The target is a bacterial sensor of an ECF-type sigma factor.

Target sequence: MKHKLLYIIILLISVSSFAQPKQGKIRALKIAFITEKLNLTEAEAEKFWPIYNTYDKNTSKIKHEEVYKIRQEIRQNMGTLSDAKANELLDRLIEAENNLSNEKIKLASKLRKVISAKKIILLKVAEEEFNRKMLERMKNMRQKRMNKNKP

Starting minibinder: SEIKKALKSLFKVAEKALGKKLYKEFKSFAELLFEDDDIASDPKTAYRIMVAFGRYLLASSSSSGSISKKNKKIFKSALKALADAVEKDD

Backbone model:
């Protein structure tokens, strides 16, 4: 009885404290989803995950340190944006997209040596499906909170 | 059941084998799996995912050397026992 209440309280605190730094828990769910969809063997998983983790880290860095900052500069300067500054921001966006694309190419090249091409394609599908499911879950959690606040 | 026995055995060895930091991560993920309504409604899938995450932790720690070879073998065997129990329960 006490342990169930403590377990529930710990889970509720964990969910509540995830408002800002959720990447660790979301990433763990993504790992679980990919693992289920690809049905990796033990040997495949030992070779796959170091490669995928490097890719995920590098693309996350590009998205958070380059793309997000560029988008913020655009938003903050749109009313005073010169043609010269617009061209600079566009060049930076194109370079960031090229860097993201290069990471995808490197991932596929490395994974071809350790898993089947079919599983590499399934990885792309799984990532897209995960993003869709997570968006749905966030919408549902928001809706449940709104319903609980109703009189 | 054999799944429940294998699960208990897995967690009994996990803290020593993984060490405190990785054990906390493994345990937190296991708890998250059974909080998730979609995943918890299919317990066999939840256990398969838990096994895969354990293997992920071993794979991710291989280059760092944070887990001894002996402890990797112990935890790997416990993961296999749970995986085997899940597949037998069909």
């Amino acid at each position: 009885m006490k342990h169930k209440l403590l377990y529930i309280i710990i889970l509720l605190i964990s969910v509540s404290s995830f408002a800002q730094p959720k990447q660790g828990k979301i990433r763990a769910l993504k790992i679980a989803f990919i693992t289920e969809k690809l049905n990796l063997t033990e040997a495949e998983a030992e070779k796959f995950w170091p490669i995928y983790n490097t890719y995920d880290k590098n693309t996350s860095k590009i998205k958070h340190e380059e793309v997000y900052k560029i988008r913020q500069e655009i938003r903050q300067n749109m009313g005073t944006l010169s043609d010269a500054k617009a061209n600079e921001l566009l060049d930076r966006l194109i370079e960031a997209e090229n860097n993201l694309s290069n990471e995808k190419i490197k991932l596929a090249s490395k994974l071809r040596k350790v898993i089947s091409a079919k599983k590499i394609i399934l990885l792309k599908v799984a990532e897209e499906e995960f993003n869709r499911k997570m968006l749905e879950r966030m919408k549902n959690m928001r809706q449940k909170r709104m319903n609980k606040n109703k009189p | 059941s054999e799944i429940k026995k294998a699960l208990k055995s897995l967690f009994k060895v996990a803290e020593k084998a993984l060490g405190k930091k990785l054990y906390k991560e493994f345990k937190s993920f296991a708890e998250l799996l059974f909080e998730d309504d979609d995943i918890a409604s299919d317990p066999k899938t939840a256990y398969r995912i838990m096994v895969a995450f354990g293997r992920y932790l071993l794979a991710s720690s291989s280059s760092s050397g944070s887990i001894s070879k002996k402890n990797k073998k112990i935890f790997k065997s416990a993961l296999k026992a749970l995986a085997d129990a899940v597949e037998k329960d069909d």

Every structure and binding effect described here is a computational prediction, not a measurement.

## Variant 1: D36R and S60L

Once D36R and S60L are made, the binder is predicted to grip the target more loosely than the starting design does. The binder's loop residue D36 forms a salt bridge with target R137, while S60 in helix 3 only grazes target N53. The variant has no reliable docked structure. Putting arginine opposite arginine is a plausible cause, but S60L may also contribute.

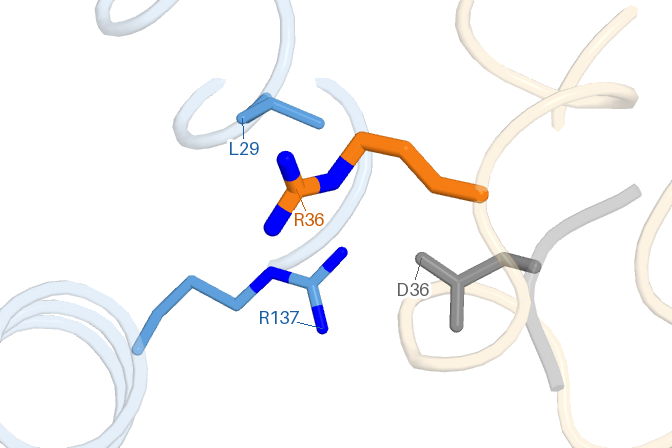
D36R near target L29 and R137, with the old side chain gray, the new one orange and target residues blue. Dashes in these pictures mark polar contacts in a single prediction; the text follows the consensus of the predictions, so the two can differ.

## Variant 2: E35W

The E35W variant should bind less tightly than the current lead, still the starting design. E35, in binder helix 2, has no stable contact with the target, and with tryptophan there the binding mode becomes uncertain. The contacts don't explain this loss.

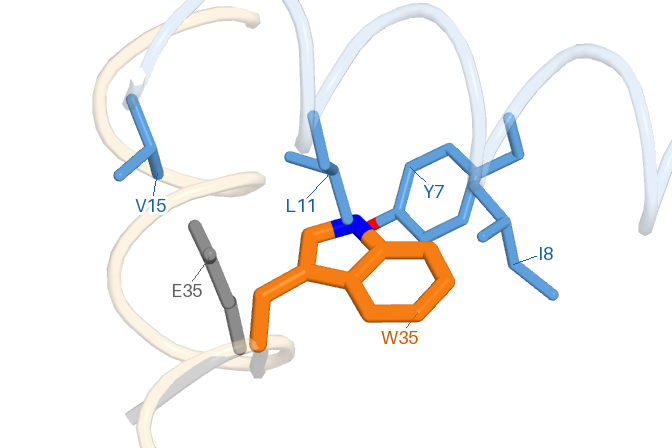
E35W laid onto the earlier pose, with target Y7, I8, L11 and V15.

## Variant 3: A59H

There is reason to expect that A59H weakens binding. A59, in binder helix 3, rests against target A45 and E46, and the histidine version finds no convincing placement. Alanine lets helices approach closely, so an imidazole ring probably needs more room than this spot offers.

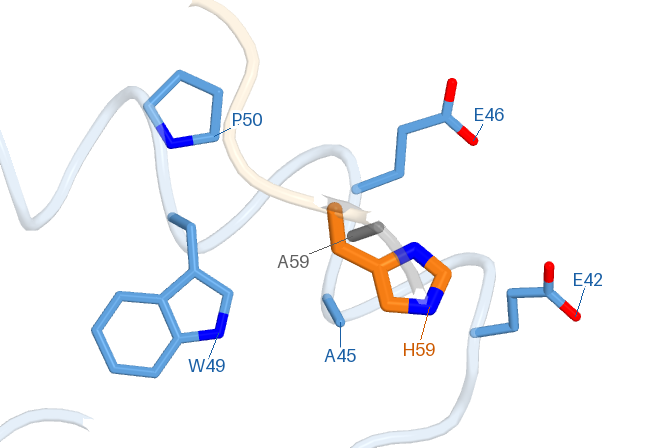
A59H beside target E42, A45, E46, W49 and P50.

## Variant 4: S28Q and K76E

For S28Q with K76E, the predicted consequence is a loss in binding. S28 in binder helix 2 makes no lasting contact, but K76 in helix 4 lies against target E42 and forms a salt bridge with it. The variant does not dock reliably. Repulsion between two glutamates is the natural suspect, though neither mutation is tested alone.

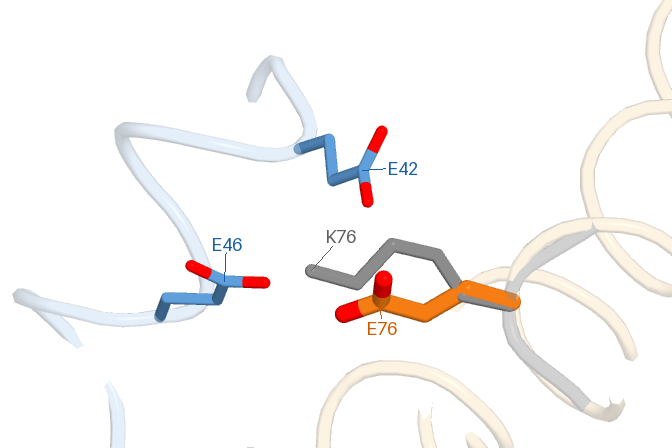
K76E laid onto the earlier pose, with target E42 and E46.

## Variant 5: D37E and D38E

Combining D37E and D38E yields a binder predicted to grip the target more firmly than the current lead. Neither loop aspartate holds a steady contact. In the variant the binder shifts, E37 forms a salt bridge with target K144, and E38 forms one with target R137. Glutamate has the same charge with an extra methylene, and that reach probably helps. The credit belongs to the pair, and both carry forward in the new lead.

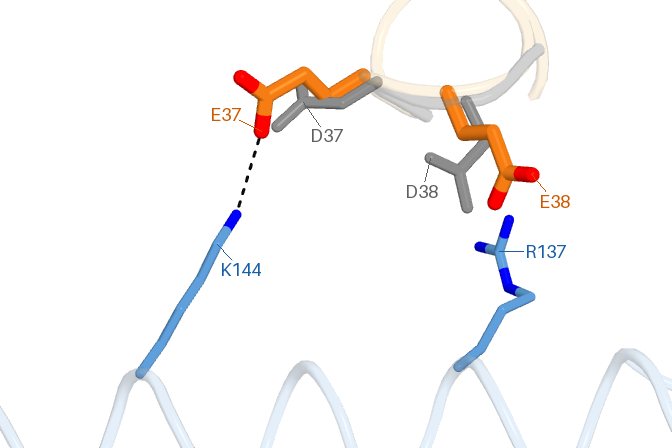
D37E and D38E with target R137 and K144, the old binder laid onto the new pose.

## Variant 6: F29M and D36E

The F29M, D36E variant is predicted to be a much weaker binder than the current lead. F29, in binder helix 2, sits on a hydrophobic patch made of target A28, L29 and A32, and D36 pairs with target R137. No trustworthy complex emerges. Both mutations look conservative, but methionine lacks the ring's flat surface and glutamate may misplace a charge that is already well positioned. Either could be responsible.

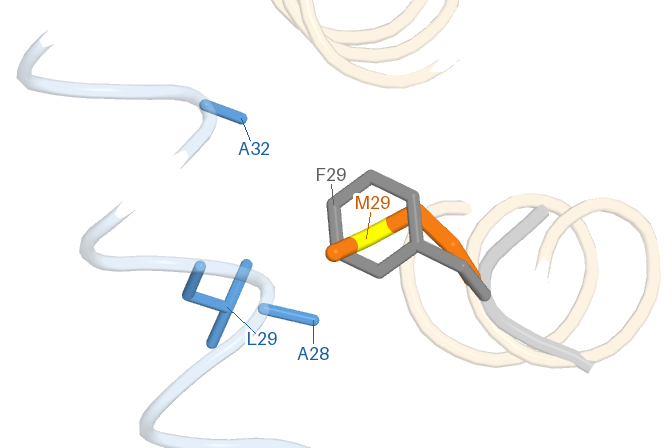
F29M laid onto the earlier pose, with target A28, L29 and A32.

## Variant 7: I39K and F53I

With I39K and F53I in place, the binder is expected to hold the target more loosely than the current lead does. Loop residue I39 brushes target L29 and R137, whereas K39 just reaches target E36. In helix 3, F53 lies against target A28, while I53 meets target A32 instead.

The binder shifts and gains a hydrogen bond from its S60 to target N53. However, its F29 and A52 both leave target A32, and its D36 loses the bridge to R137. Those losses appear to outweigh the gain, though they can't be assigned to one mutation.

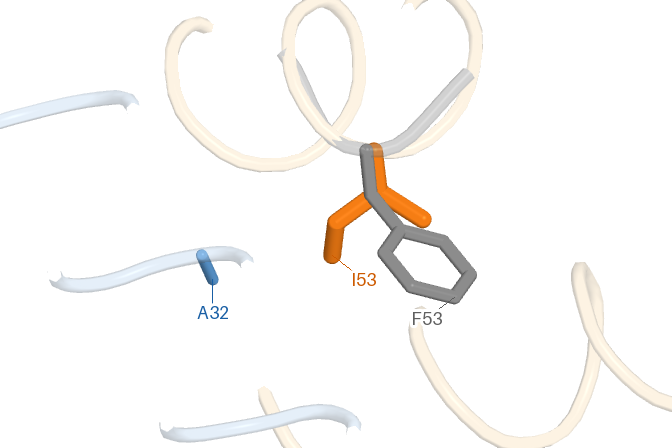
F53I with target A32, the old binder laid onto the new pose.

## Variant 8: A52S

The A52S variant should bind less tightly than the current lead. A52, in binder helix 3, nestles against target A32 and T35, and the serine version has no dependable binding mode. A hydroxyl may be awkward in this largely nonpolar contact, but that is a tentative reading of such a small change.

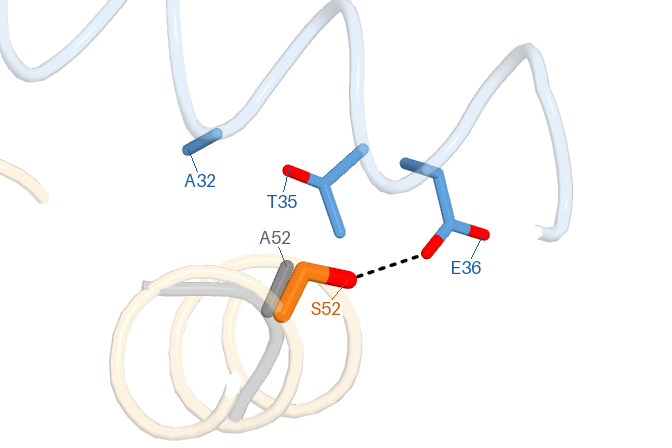
A52S beside target A32, T35 and E36.

## Variant 9: L32F

There is reason to expect that L32F makes binding much stronger. At this position in binder helix 2, leucine and phenylalanine both lie against target K25 and L29. The ring plausibly covers more of the leucine and the lysine's aliphatic stem.

Other contacts change too. Binder S28 gains a hydrogen bond to target K25, binder Y56 gains one to target N53, and binder I39 settles onto target L29, although binder F29 loses target A32. The benefit may therefore come partly from better seating across the interface. L32F joins the lead.

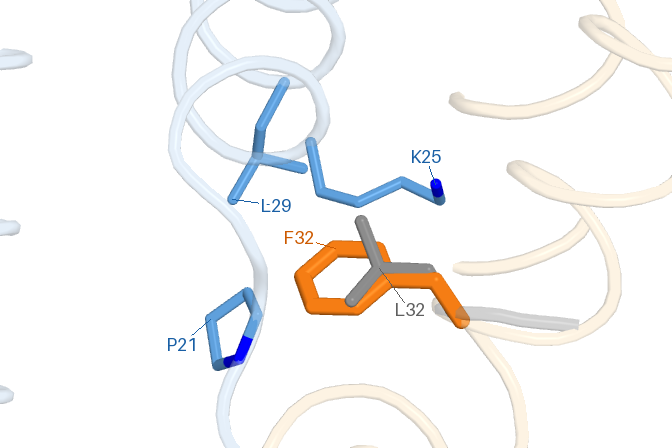
L32F with target P21, K25 and L29, the old binder laid onto the new pose.

## Variant 10: A52G and S62A

The computed effect of A52G with S62A is a loss in binding. Binder G52 gives up alanine's packing against target A32 and T35 and makes a backbone hydrogen bond to target E36. Farther along helix 3, A62 still touches target E46 but cannot keep serine's hydrogen bond to it. Binder F29 regains target A32, evidently without compensating. The missing methyl, the missing hydroxyl and glycine's poor helix propensity could all contribute.

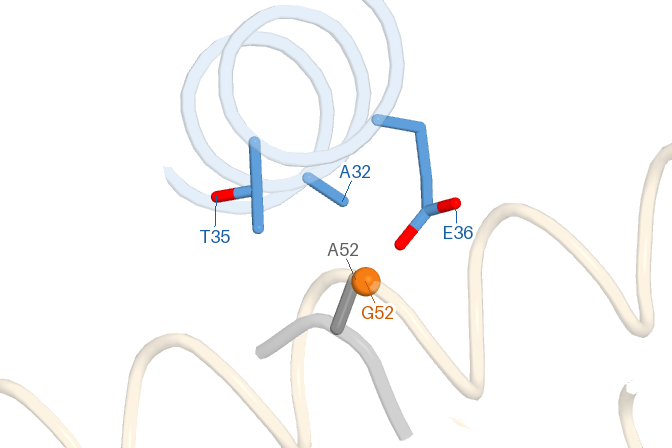
A52G beside target A32, T35 and E36.

## Variant 11: A52S

Making A52S on the current lead, which now carries F32, yields a binder predicted to grip the target about as firmly as that lead. Serine keeps alanine's contacts with target A32 and T35, so the hydroxyl can fit here. The same mutation does worse before L32F, which suggests that the improved interface tolerates it better. With no gain, A52 stays.

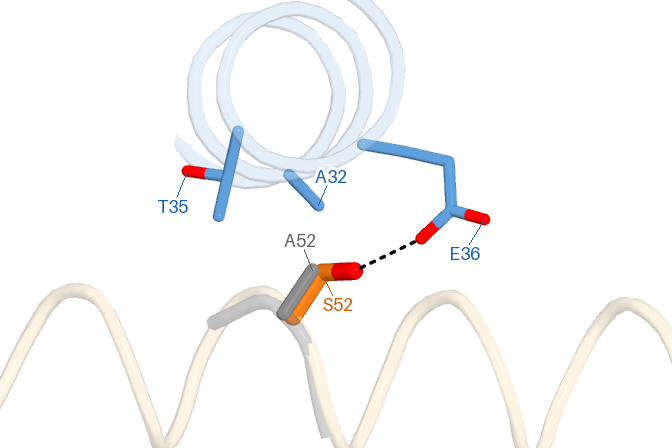
A52S in the F32 background, with target A32, T35 and E36.

## Variant 12: F34K

The F34K variant is predicted to bind much like the current lead. Neither side chain at this position in binder helix 2 keeps a steady contact with the target. The binder shifts, but even a switch from aromatic to charged seems to matter little here. F34 is retained.

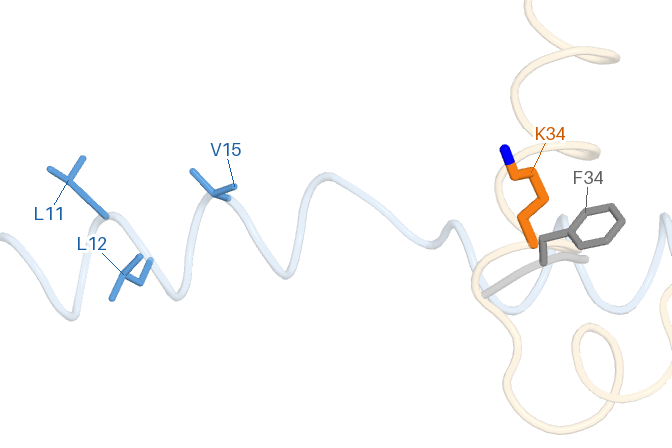
F34K shown with target L11, L12 and V15.

## Variant 13: F29Y

Once F29Y is made, the binder is predicted to grip far more loosely than the current lead does. Binder F29 lies on target A28 and L29, and the tyrosine version cannot be placed with confidence. The only addition is a hydroxyl, which may be crowded or buried without a partner. Together with the variant containing F29M, this suggests a site particular about both shape and polarity.

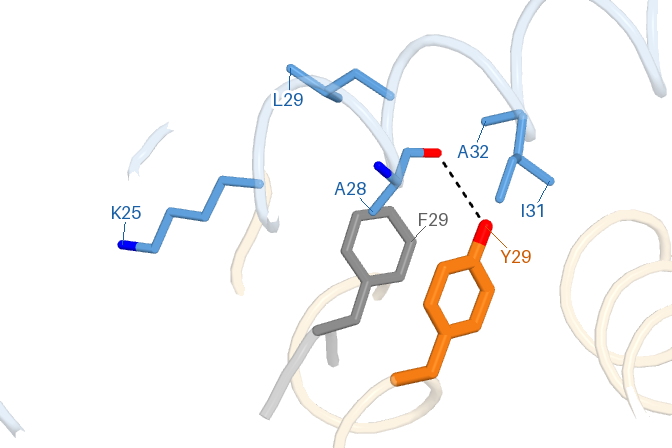
F29Y among target K25, A28, L29, I31 and A32.

## Variant 14: F53L and S60N

The F53L, S60N variant should bind much less tightly than the current lead. Binder F53 touches target A28, S60 has no stable partner in this lead, and the variant gives no credible docked structure. Both aliphatic replacements for F53 appear in variants that do worse, hinting that the ring matters, but each comes with a second mutation.

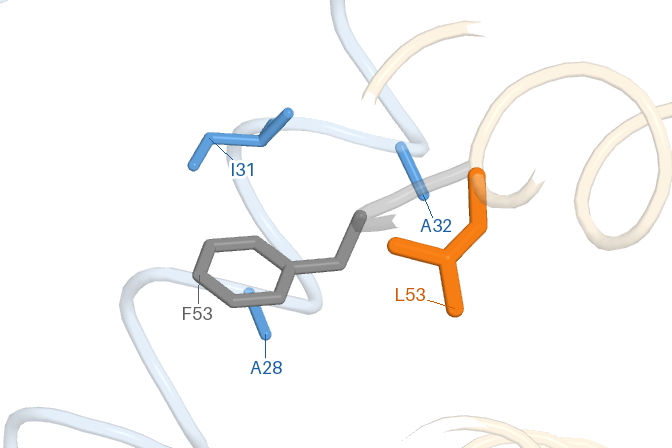
F53L beside target A28, I31 and A32.

## Variant 15: A30M and D36S

There is reason to expect that A30M with D36S makes binding much weaker. A30 in binder helix 2 has no regular target contact, while serine at 36 removes the charge that pairs with target R137. The variant's placement is uncertain. Losing the salt bridge is the simplest explanation, although methionine could also disturb the binder's own packing.

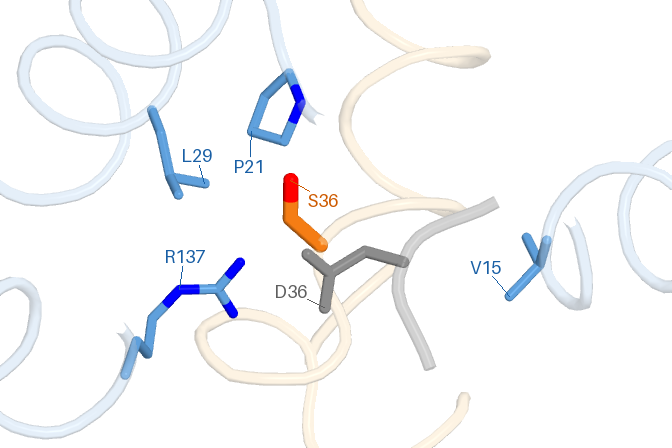
D36S laid onto the earlier pose, with target V15, P21, L29 and R137.

## Variant 16: S60V

For S60V, the predicted consequence is a gain in binding. Binder S60 has no steady contact, and valine only skims target W49 and N53. More happens elsewhere: binder F53 now meets target I31, binder S63 meets target E46, and binder K72 forms a salt bridge with target E42. A compact nonpolar side chain may help helix 3 settle against the target, which would make the benefit mostly indirect. S60V is carried forward.

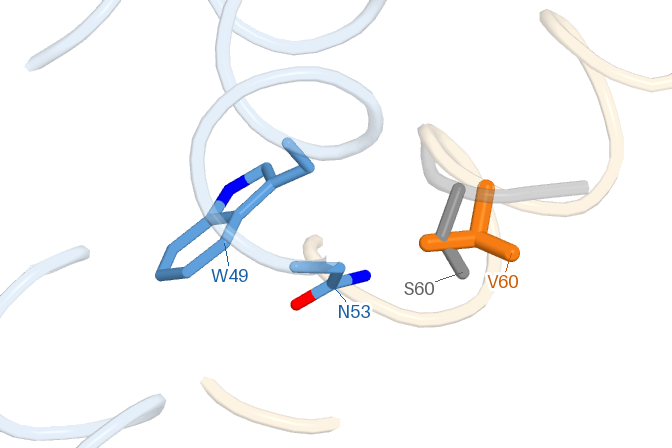
S60V beside target W49 and N53.

## Variant 17: Y56W

Y56W yields a binder expected to grip the target far less firmly than the current lead. Y56, in binder helix 3, lies against target I31, W49 and N53 and hydrogen bonds to N53. Tryptophan keeps I31 and W49 but loses N53 altogether. The binder also shifts, pulling its F53 off target I31 and its A59 and S63 off target E46. The larger ring probably pries the helix out of position while sacrificing tyrosine's hydroxyl.

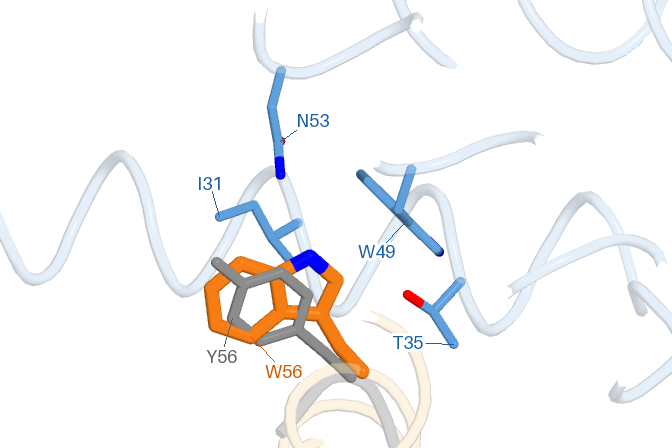
Y56W with target I31, T35, W49 and N53, the old binder laid onto the new pose.

## The resulting design

The best design is variant 16, which carries L32F, D37E, D38E and S60V. It is predicted to bind far better than the starting design, with a confidently modelled interface.

Final sequence: SEIKKALKSLFKVAEKALGKKLYKEFKSFAEFLFEDEEIASDPKTAYRIMVAFGRYLLAVSSSSGSISKKNKKIFKSALKALADAVEKDD

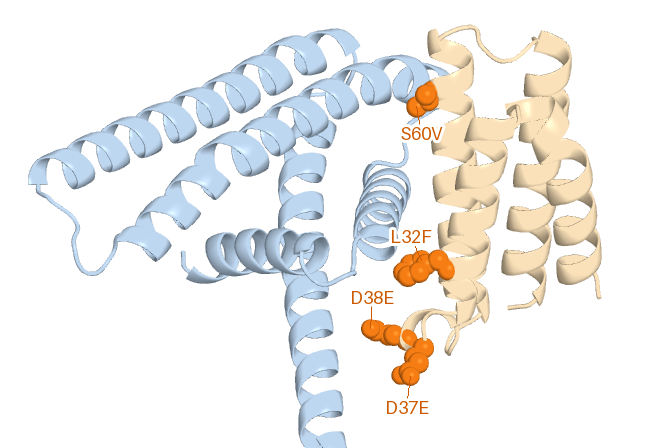
The final complex, with the target pale blue, the binder pale orange and side chains that differ from the start as orange spheres.

The predictions favor aromatic packing along the target's K25 to A32 stretch. The binder's F32 covers K25 and L29, F29 covers A28 and L29, and F53 covers A28 and I31. Next door, binder Y56 both packs against target I31 and W49 and hydrogen bonds to target N53. Ring identity matters, since tyrosine at 29 and tryptophan at 56 each bring a large predicted loss.

Where binder helix 3 approaches the target closely, the predictions favor small side chains: alanine at 52 against target A32, T35 and E36, alanine at 59 against target A45 and E46, and serines at 62 and 63 against E46. Serine at 52 is tolerated once F32 is present, histidine at 59 is disfavored, and valine improves on serine at 60.

Around that core, the predictions favor complementary charges. Binder D36 and E37 meet target R137 and K144, while binder K72 and K76 meet the acidic patch at target E42 and E46. E38 arrives with E37, but its own salt bridge is not among the final contacts. Changes to D36, F53 or K76 look best avoided, with the caveat that each is tested only alongside another mutation.